# Antibody substitutions against a YolD-like protein

The target is a YolD-like family protein from Bacillaceae, or possibly one domain of it. The site spans a stretch of helix, the adjoining loop and several strands, and mixes charged side chains with aromatic rings.

Target sequence: MIPNEKRKRIQLLISESMEFHFDLSFVYLQGDHIVHFIGTVHYWNEDSGEIRIVNSFNDVVRMKLVNLIAVYIIK

Starting antibody Fv: VH: QITLKESGPTLVKPTQTLTLTCTVSGFSLTRHEIHWIRQPPGKALEWLGVIRANGNTLYNAAFMSRLTITKDNSKNQVVLTMNNMDPVDTATYYCARQALGMMVLDYWGQGTLVTVSS VL: DIQMTQSPSSLSASVGDRVTITCKASQDVDHMLAWYQQKPGKAPKLLIYDASKRYTGVPDRFSGSGYGTDFTFTISSLQPEDIATYFCQQLESLPWTFGQGTKLEIK

A model of the two together, with the target as the first chain:
Amino acid sequence: MIPNEKRKRIQLLISESMEFHFDLSFVYLQGDHIVHFIGTVHYWNEDSGEIRIVNSFNDVVRMKLVNLIAVYIIK
Amino acid sequence: QITLKESGPTLVKPTQTLTLTCTVSGFSLTRHEIHWIRQPPGKALEWLGVIRANGNTLYNAAFMSRLTITKDNSKNQVVLTMNNMDPVDTATYYCARQALGMMVLDYWGQGTLVTVSS
Amino acid sequence: DIQMTQSPSSLSASVGDRVTITCKASQDVDHMLAWYQQKPGKAPKLLIYDASKRYTGVPDRFSGSGYGTDFTFTISSLQPEDIATYFCQQLESLPWTFGQGTKLEIK
Repeated sequence: MIPNEKRKRIQLLISESMEFHFDLSFVYLQGDHIVHFIGTVHYWNEDSGEIRIVNSFNDVVRMKLVNLIAVYIIK
Repeated sequence: QITLKESGPTLVKPTQTLTLTCTVSGFSLTRHEIHWIRQPPGKALEWLGVIRANGNTLYNAAFMSRLTITKDNSKNQVVLTMNNMDPVDTATYYCARQALGMMVLDYWGQGTLVTVSS
Repeated sequence: DIQMTQSPSSLSASVGDRVTITCKASQDVDHMLAWYQQKPGKAPKLLIYDASKRYTGVPDRFSGSGYGTDFTFTISSLQPEDIATYFCQQLESLPWTFGQGTKLEIK
């Protein structure tokens, strides 16, 4: 569970990535596996907590914010 | 005010290349991606492809071999090129923008009817 | 490709009637479905997105529901200005695909 202050900062990064199309590095749980994915946020459903991230090859990852461990700005 | 407007020829002969320009206003092509959709007379809408904010393109496999989408961010223009036109390609062609962070086409152009006939 | 099938293809109803249109996807599209209104010679107008959310400025009489493969669009009290063709669009996977439309007429 991510603390509320960190969650607010992560949500700001997600919003800025959607608006300005810069890449973020995501670390998240997919089942029992920790997965890394670099991409731009393309979709955010605030009610469900679902986000969809697209990389430079048009690969798409779907995840829930509840499964998010960390987000980093690239560069 | 957000607007999109399609422009180009309304009549094309079979085998010719169609070029349509979508001119946008009220938003930036560096933020919003633009989709092309067509509607043959009396038939369902067909998604043709998208050019993303970063310039990457995706095309419907049915048209992929003869379809190219490009853009010029500074001119607020997105260009559709479709080779080897056939009478079955007669349709109204639309450009539409995708809303930020949403799966929806929130603004559409008025459309331009393109007739492919000898 | 995901095929979208609408029912009915046409519909006649009176002002004040409840109108229901259904859309069925050939594959699971989660809640990634939109409903549009299109009047003759005009571009489609967005009414409903994410299956059930009304787009800004859309009157309360328009609603949507559903998840997965079966979706419903409802006009709770039909108004004269609602004469149009209505169609769904799935936005779960590319290529995005559209229902064939339902032509709505007033008796």

All structures and binding outcomes here come from computation, not measurement. Antibody residues are marked HC (heavy chain) or LC (light chain), and unmarked residues belong to the target. Numbering is sequential along each chain rather than following an antibody scheme.

## 1. HC G101I, HC M102I and LC E92W

In CDR-H3, HC Gly101 makes a backbone-to-backbone hydrogen bond with Trp44, and HC Met102 grazes His42 and Tyr43. LC Glu92 forms salt bridges with Arg52 and Arg62. With all three replaced, predicted affinity is far lower than at the start.

No reliable pose emerges. Removing the acid that pairs with these arginines is a plausible cost, though either isoleucine may contribute.

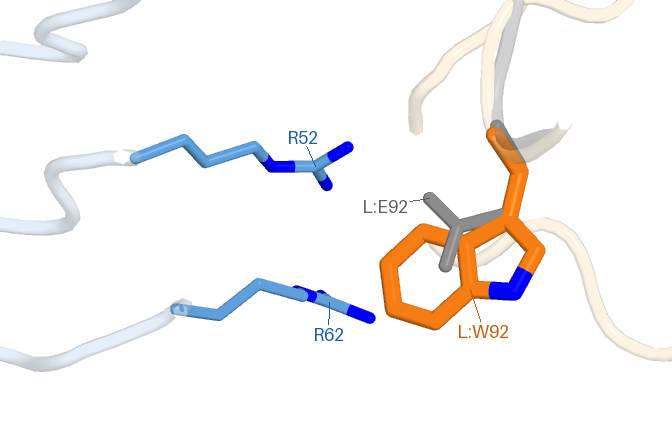
LC E92W overlaid on the earlier pose near Arg52 and Arg62, with the old side chain gray, the new one orange and target residues blue. The close-ups each come from a single predicted structure, whose polar contacts are dashed; the discussion ignores those that don't recur across predictions.

## 2. HC M103S and LC D30Y

HC Met103 rests against Tyr43, while LC Asp30 pairs with Arg62 but lies near the like charge of Glu50. This design underperforms the start in silico.

Its placement is uncertain. Serine is probably too small to cover the Tyr43 ring, and tyrosine cannot supply a salt bridge.

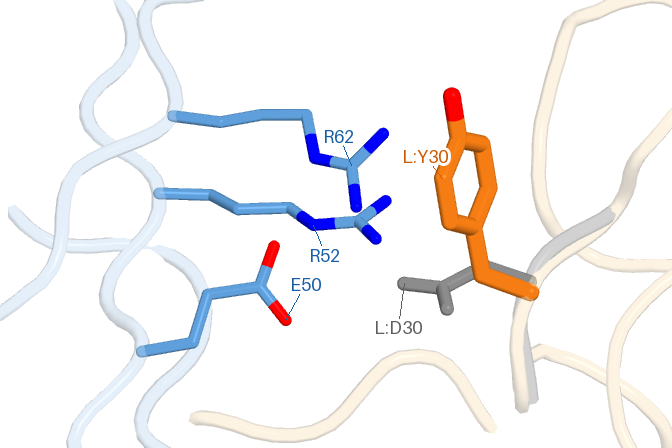
LC D30Y overlaid on the earlier pose, with Glu50, Arg52 and Arg62.

## 3. HC N54K

HC Asn54, in CDR-H2, has no lasting contact with the target. With lysine here, predicted affinity is far higher, and this design becomes the running best.

HC Lys54 lies against His21, hydrogen-bonds to its backbone and forms a salt bridge with Asp23. A long, positive side chain apparently reaches an acidic loop that asparagine misses. Hydrogen bonds also appear from HC Asn56 and the HC Thr57 backbone to Asn58, and from the LC Glu92 backbone to Arg62.

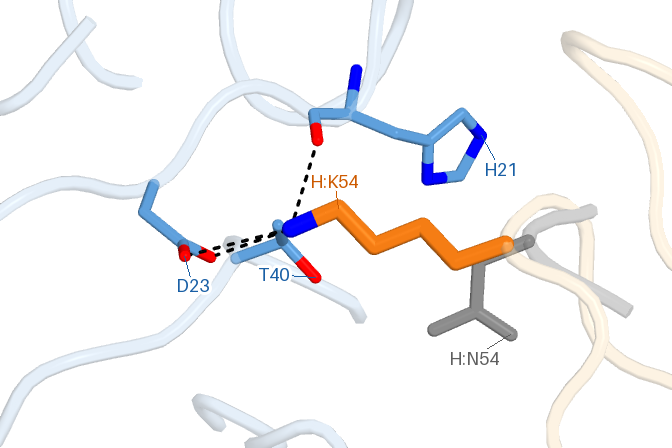
HC N54K beside His21, Asp23 and Thr40.

## 4. HC N56R, HC L58N and LC L94S

HC Asn56 hydrogen-bonds to Asn58, and HC Leu58 packs against the same residue. LC Leu94 has no consistent partner. Together, the substitutions are predicted to be harmful.

HC Arg56 leans on Ser56 and bonds to its backbone, and HC Gln98 gains a hydrogen bond to His42, but HC Asn58 only brushes the target's Asn58. Lost contact there may outweigh the gains.

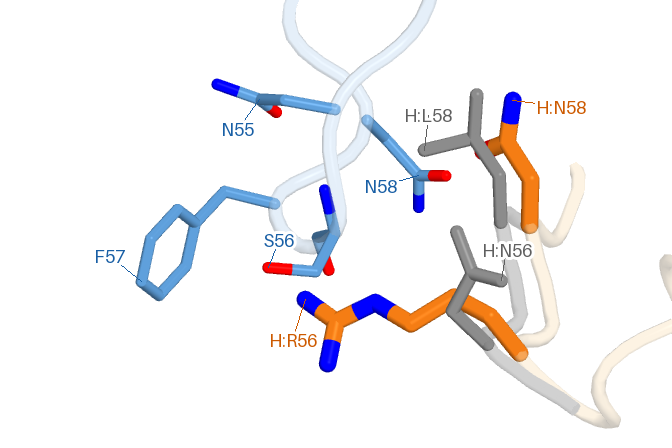
HC N56R and HC L58N with Asn55, Ser56, Phe57 and Asn58.

## 5. HC N56Y and LC M32W

Aromatic rings replace HC Asn56, which bonds to Asn58, and LC Met32, which lies against Tyr43 and Arg52. By the model, the result is far less likely to bind than the running best.

There is no dependable pose. Rigid tryptophan may not fit where flexible methionine does, although this design cannot separate the two substitutions.

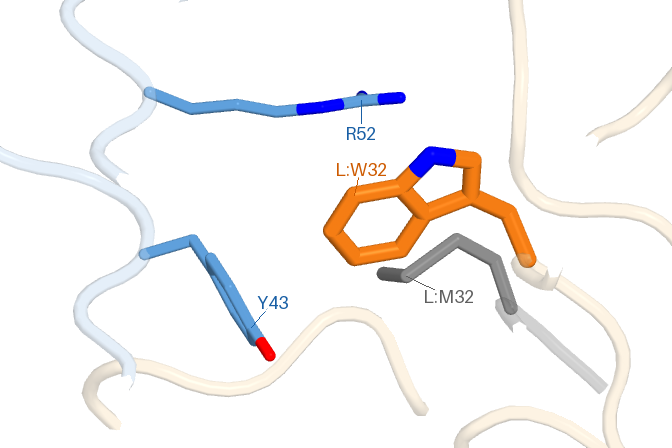
LC M32W beside Tyr43 and Arg52.

## 6. HC K54F and HC L58Y

HC Lys54 engages His21 and Asp23, and HC Leu58 sits against Asn58. Replacing both is predicted to destabilize the complex greatly.

HC Tyr58 keeps that packing, but HC Phe54 holds no stable contact. Loss of the salt bridge and the hold on His21 is the likelier cause, despite new packing elsewhere against His42 and Tyr43.

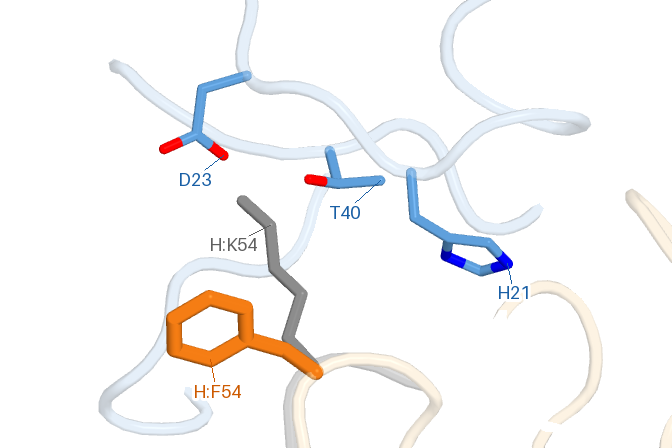
HC K54F with His21, Asp23 and Thr40.

## 7. HC K54R, HC Q98E and LC L94S

HC Lys54 pairs with Asp23, HC Gln98 skims His42, and LC Leu94 has no regular contact. The design outperforms the running best in silico, and all three substitutions carry forward.

HC Arg54 retains the salt bridge and the packing against His21, while the other two positions gain no contacts. Elsewhere, LC Asp30 pairs with Arg62 and LC Asp50 packs against Tyr43, but hydrogen bonds from HC Asn56 to Asn58 and from the LC Glu92 backbone to Arg62 disappear. These shifts do not clearly explain the gain.

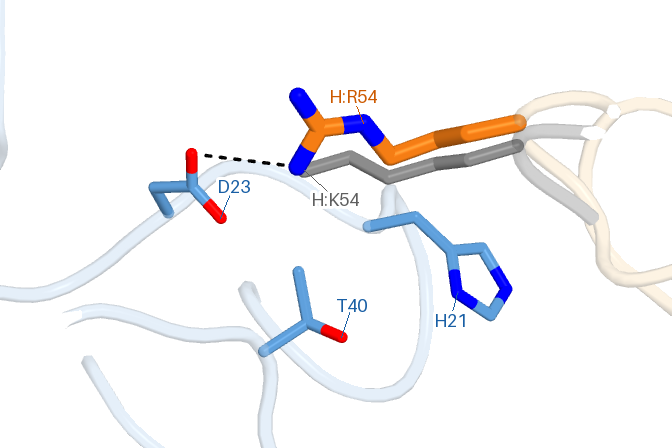
HC K54R near His21, Asp23 and Thr40.

## 8. HC R31Q, HC A53V and HC M103V

HC Arg31, in CDR-H1, packs and forms a salt bridge with Glu19 on the helix. HC Ala53 touches His21, and HC Met103 touches Tyr43. Predicted affinity drops sharply with these substitutions.

Both valines maintain packing, but HC Gln31 keeps only a backbone hydrogen bond to His21. Losing Glu19 probably matters, though HC Arg54 also leaves His21 and LC Asp30 loses its bridge to Arg62.

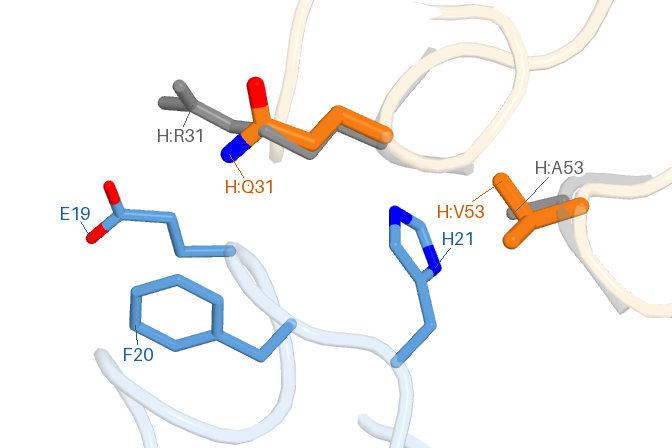
HC R31Q and HC A53V with Glu19, Phe20 and His21.

## 9. HC R54K

HC Arg54 contacts His21 and Asp23. Returning to lysine is predicted to be harmless but no better, so arginine stays.

Lysine keeps both contacts and adds a hydrogen bond to the His21 backbone. Either positive residue seems to serve, which suggests that the gain in design 7 comes from HC Q98E, LC L94S or both.

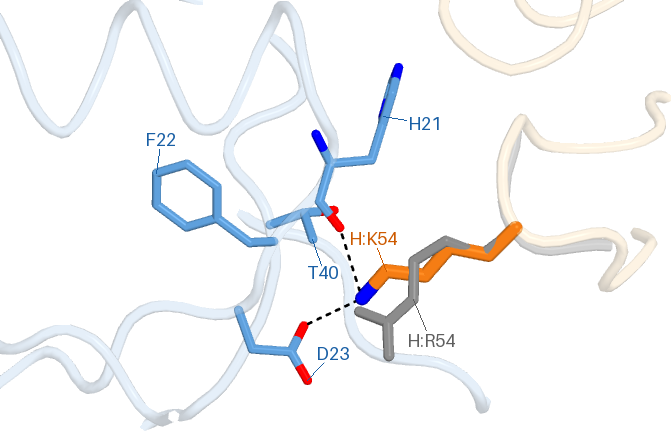
HC R54K beside His21, Phe22, Asp23 and Thr40.

## 10. HC E33D and HC N56R

In the running best, HC Glu33 lightly touches His21 and His42, and HC Asn56 hydrogen-bonds to the Ser56 backbone. The new design underperforms in silico.

Both replacements preserve those contacts, leaving the loss unexplained. HC N56R also appears in design 4, which casts some suspicion on it.

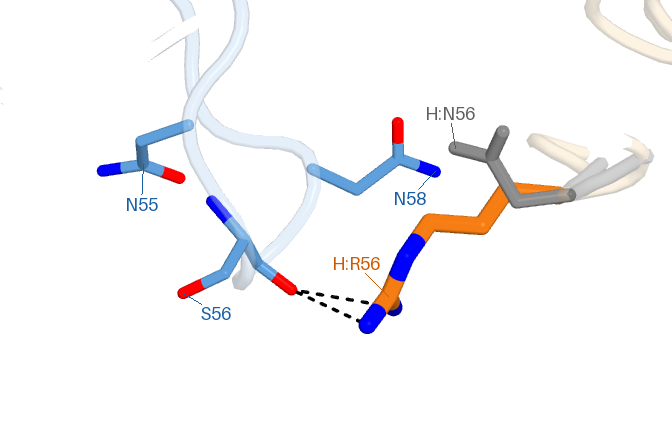
HC N56R with Asn55, Ser56 and Asn58.

## 11. HC E33D, LC M32L and LC L33V

HC Glu33 grazes His21 and His42, LC Met32 packs against Tyr43 and Arg52, and LC Leu33 has no persistent target contact. Predicted affinity is about unchanged, and the running best stands.

LC Leu32 keeps Tyr43 but loses Arg52, perhaps offset by new hydrogen bonds from HC Asn56 to Asn58 and from the LC Glu92 backbone to Arg52. Tolerance of HC E33D here points further toward HC N56R as the cost in design 10.

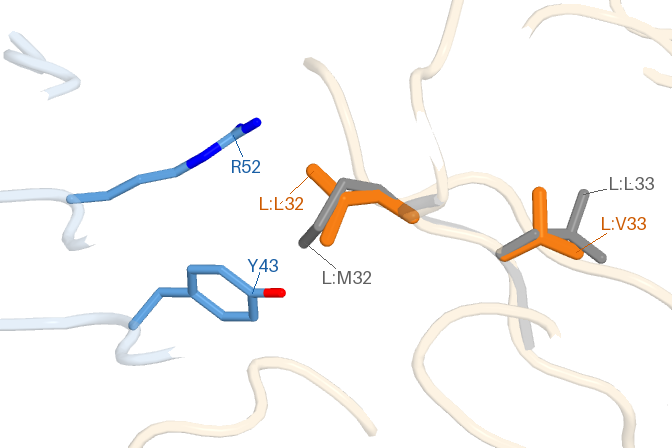
LC M32L and LC L33V with Tyr43 and Arg52.

## 12. HC R52K and LC K53V

HC Arg52 hydrogen-bonds to His42 and Asn58, and LC Lys53 forms a salt bridge with Asp47. This pair of substitutions is predicted to be very harmful.

The pose is unresolved. Lysine may fail to reproduce the hydrogen bonds of arginine's branched tip, and valine cannot pair with Asp47. Either loss could be responsible.

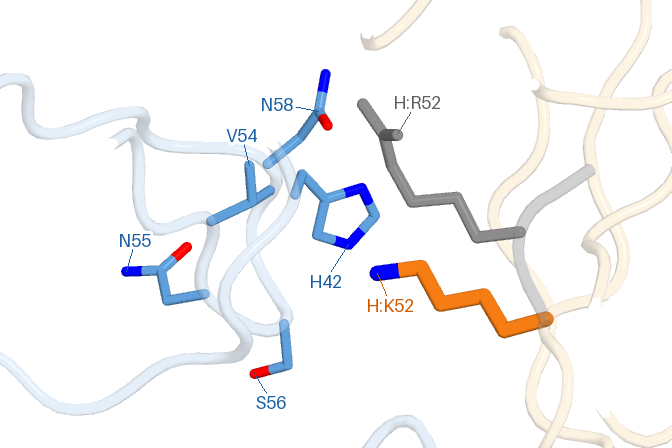
HC R52K with His42, Val54, Asn55, Ser56 and Asn58.

## 13. HC E33D, HC R52Y and HC N56R

HC Glu33 brushes His21 and His42, HC Arg52 links His42 and Asn58, and HC Asn56 bonds to the Ser56 backbone. Changing all three makes binding much less likely, by the model.

No trustworthy pose results. As in design 12, losing HC Arg52 is a likely cause, since the other two substitutions cost less on their own in design 10.

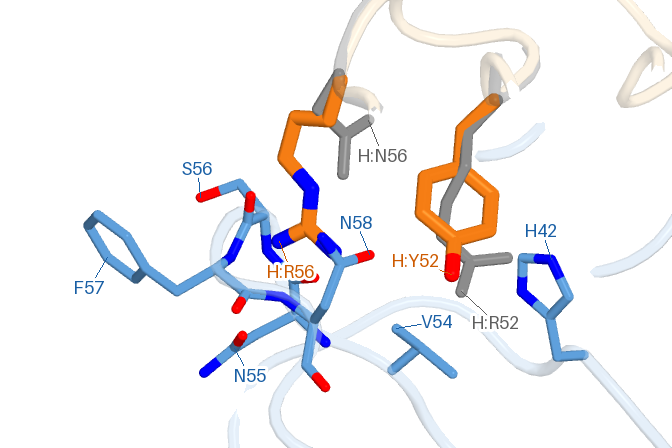
HC N56R and HC R52Y overlaid on the earlier pose, with His42 and Val54 through Asn58.

## 14. HC N56Y and HC T57Q

HC Asn56 bonds to the Ser56 backbone, and HC Thr57 uses its own backbone to bond to Asn58. In silico, this design roughly matches the running best, which is retained.

HC Tyr56 trades the hydrogen bond for packing against Ser56, and HC Gln57 preserves the backbone bond. Since tyrosine is tolerated here, LC M32W becomes the stronger suspect in design 5.

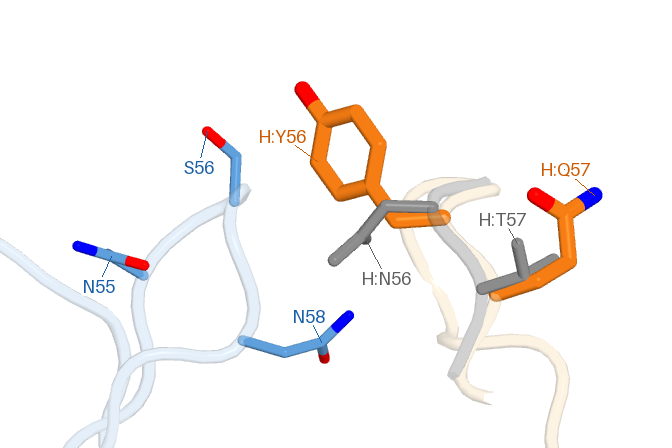
HC N56Y and HC T57Q near Asn55, Ser56 and Asn58.

## 15. HC R54Q and LC D50L

HC Arg54 contacts His21 and Asp23, while LC Asp50 both packs against Tyr43 and hydrogen-bonds to it. Neutralizing both gives far lower predicted affinity.

The model settles on no clear pose. Glutamine cannot form the salt bridge, nor leucine the side-chain hydrogen bond, so both may contribute.

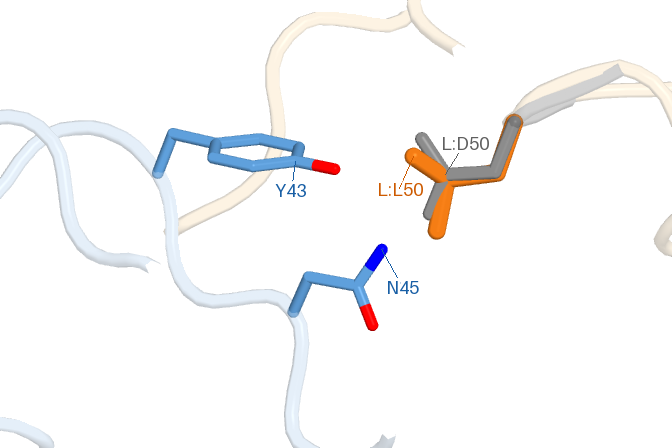
LC D50L overlaid on the earlier pose, with Tyr43 and Asn45.

## 16. HC N56Y and HC G101M

HC Asn56 bonds to the backbone of Ser56, and HC Gly101 to that of Trp44. The substitutions are predicted to destabilize the complex severely.

HC Tyr56 packs against Ser56 and Asn58 and bonds to the Asn55 backbone. HC Met101 keeps the Trp44 bond and reaches Met18, so the contacts do not account for the loss. Given designs 1 and 14, CDR-H3 may need glycine's small size or backbone freedom.

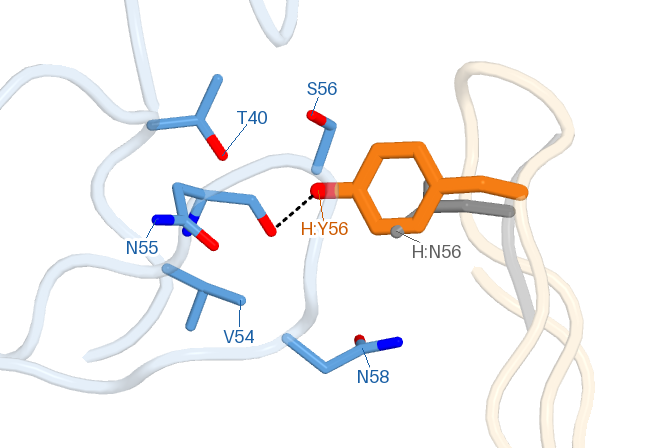
HC N56Y with Thr40, Val54, Asn55, Ser56 and Asn58.

## 17. HC R54K and HC L100T

HC Arg54 contacts His21 and Asp23, and HC Leu100 rests on Glu19. The combination is predicted to be helpful and becomes the running best.

HC Lys54 keeps the salt bridge and hydrogen-bonds to Thr40, HC Thr100 packs against Met18, and HC Glu33 settles against His21. Because HC R54K alone is neutral in design 9, HC L100T probably supplies the gain. A smaller, polar side chain may suit the charged neighborhood of Glu19 better than leucine.

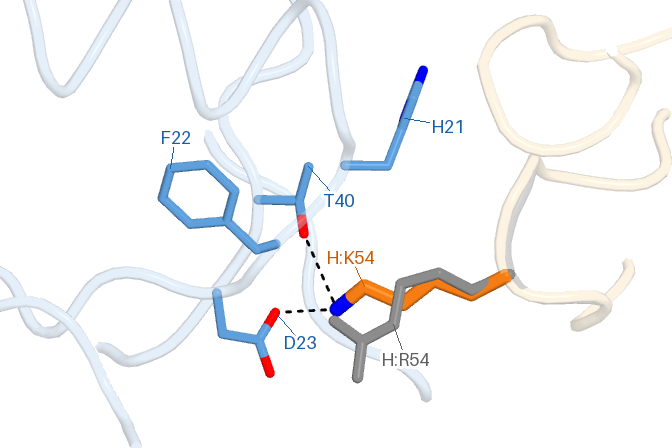
HC R54K with His21, Phe22, Asp23 and Thr40.

## What the predictions favor

Design 17 is the best overall. It carries HC N54K, HC Q98E, HC L100T and LC L94S, far outperforms the start in silico, and has a confidently predicted interface.

Final Fv: VH: QITLKESGPTLVKPTQTLTLTCTVSGFSLTRHEIHWIRQPPGKALEWLGVIRAKGNTLYNAAFMSRLTITKDNSKNQVVLTMNNMDPVDTATYYCAREATGMMVLDYWGQGTLVTVSS VL: DIQMTQSPSSLSASVGDRVTITCKASQDVDHMLAWYQQKPGKAPKLLIYDASKRYTGVPDRFSGSGYGTDFTFTISSLQPEDIATYFCQQLESSPWTFGQGTKLEIK

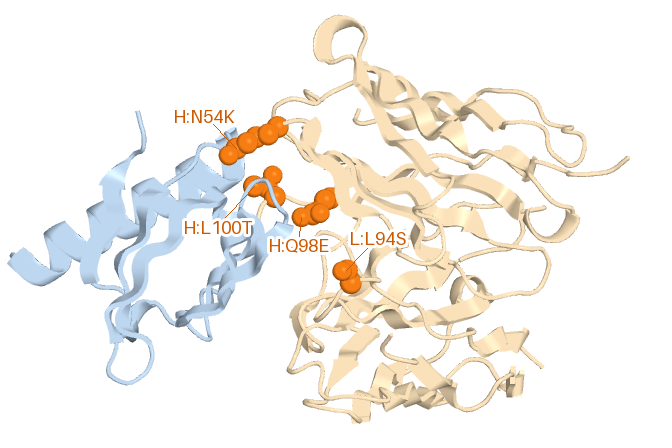
The final complex, with the target pale blue, the antibody pale orange and side chains that differ from the start as orange spheres.

The predictions most clearly favor lysine or arginine at HC position 54, facing Asp23, and they prefer threonine to leucine at HC position 100, beside the helix. HC Glu98 and LC Ser94 appear helpful as a pair, for unclear reasons.

Evidence from combined substitutions supports keeping the other charge pairs: HC Arg31 with Glu19, LC Lys53 with Asp47, and LC Glu92 with Arg52 and Arg62. Along the strands, it favors HC Arg52 bonding to Asn58, HC Leu58 packing beside it, and HC Gly101 against the Trp44 backbone. Tyr43 appears best served by LC Asp50 and by medium-sized nonpolar side chains, namely HC Met103 and methionine or leucine at LC position 32.

The predictions disfavor designs that remove these charges, put arginine at HC position 56, or add bulk at HC position 101 or LC position 32, even when new contacts appear.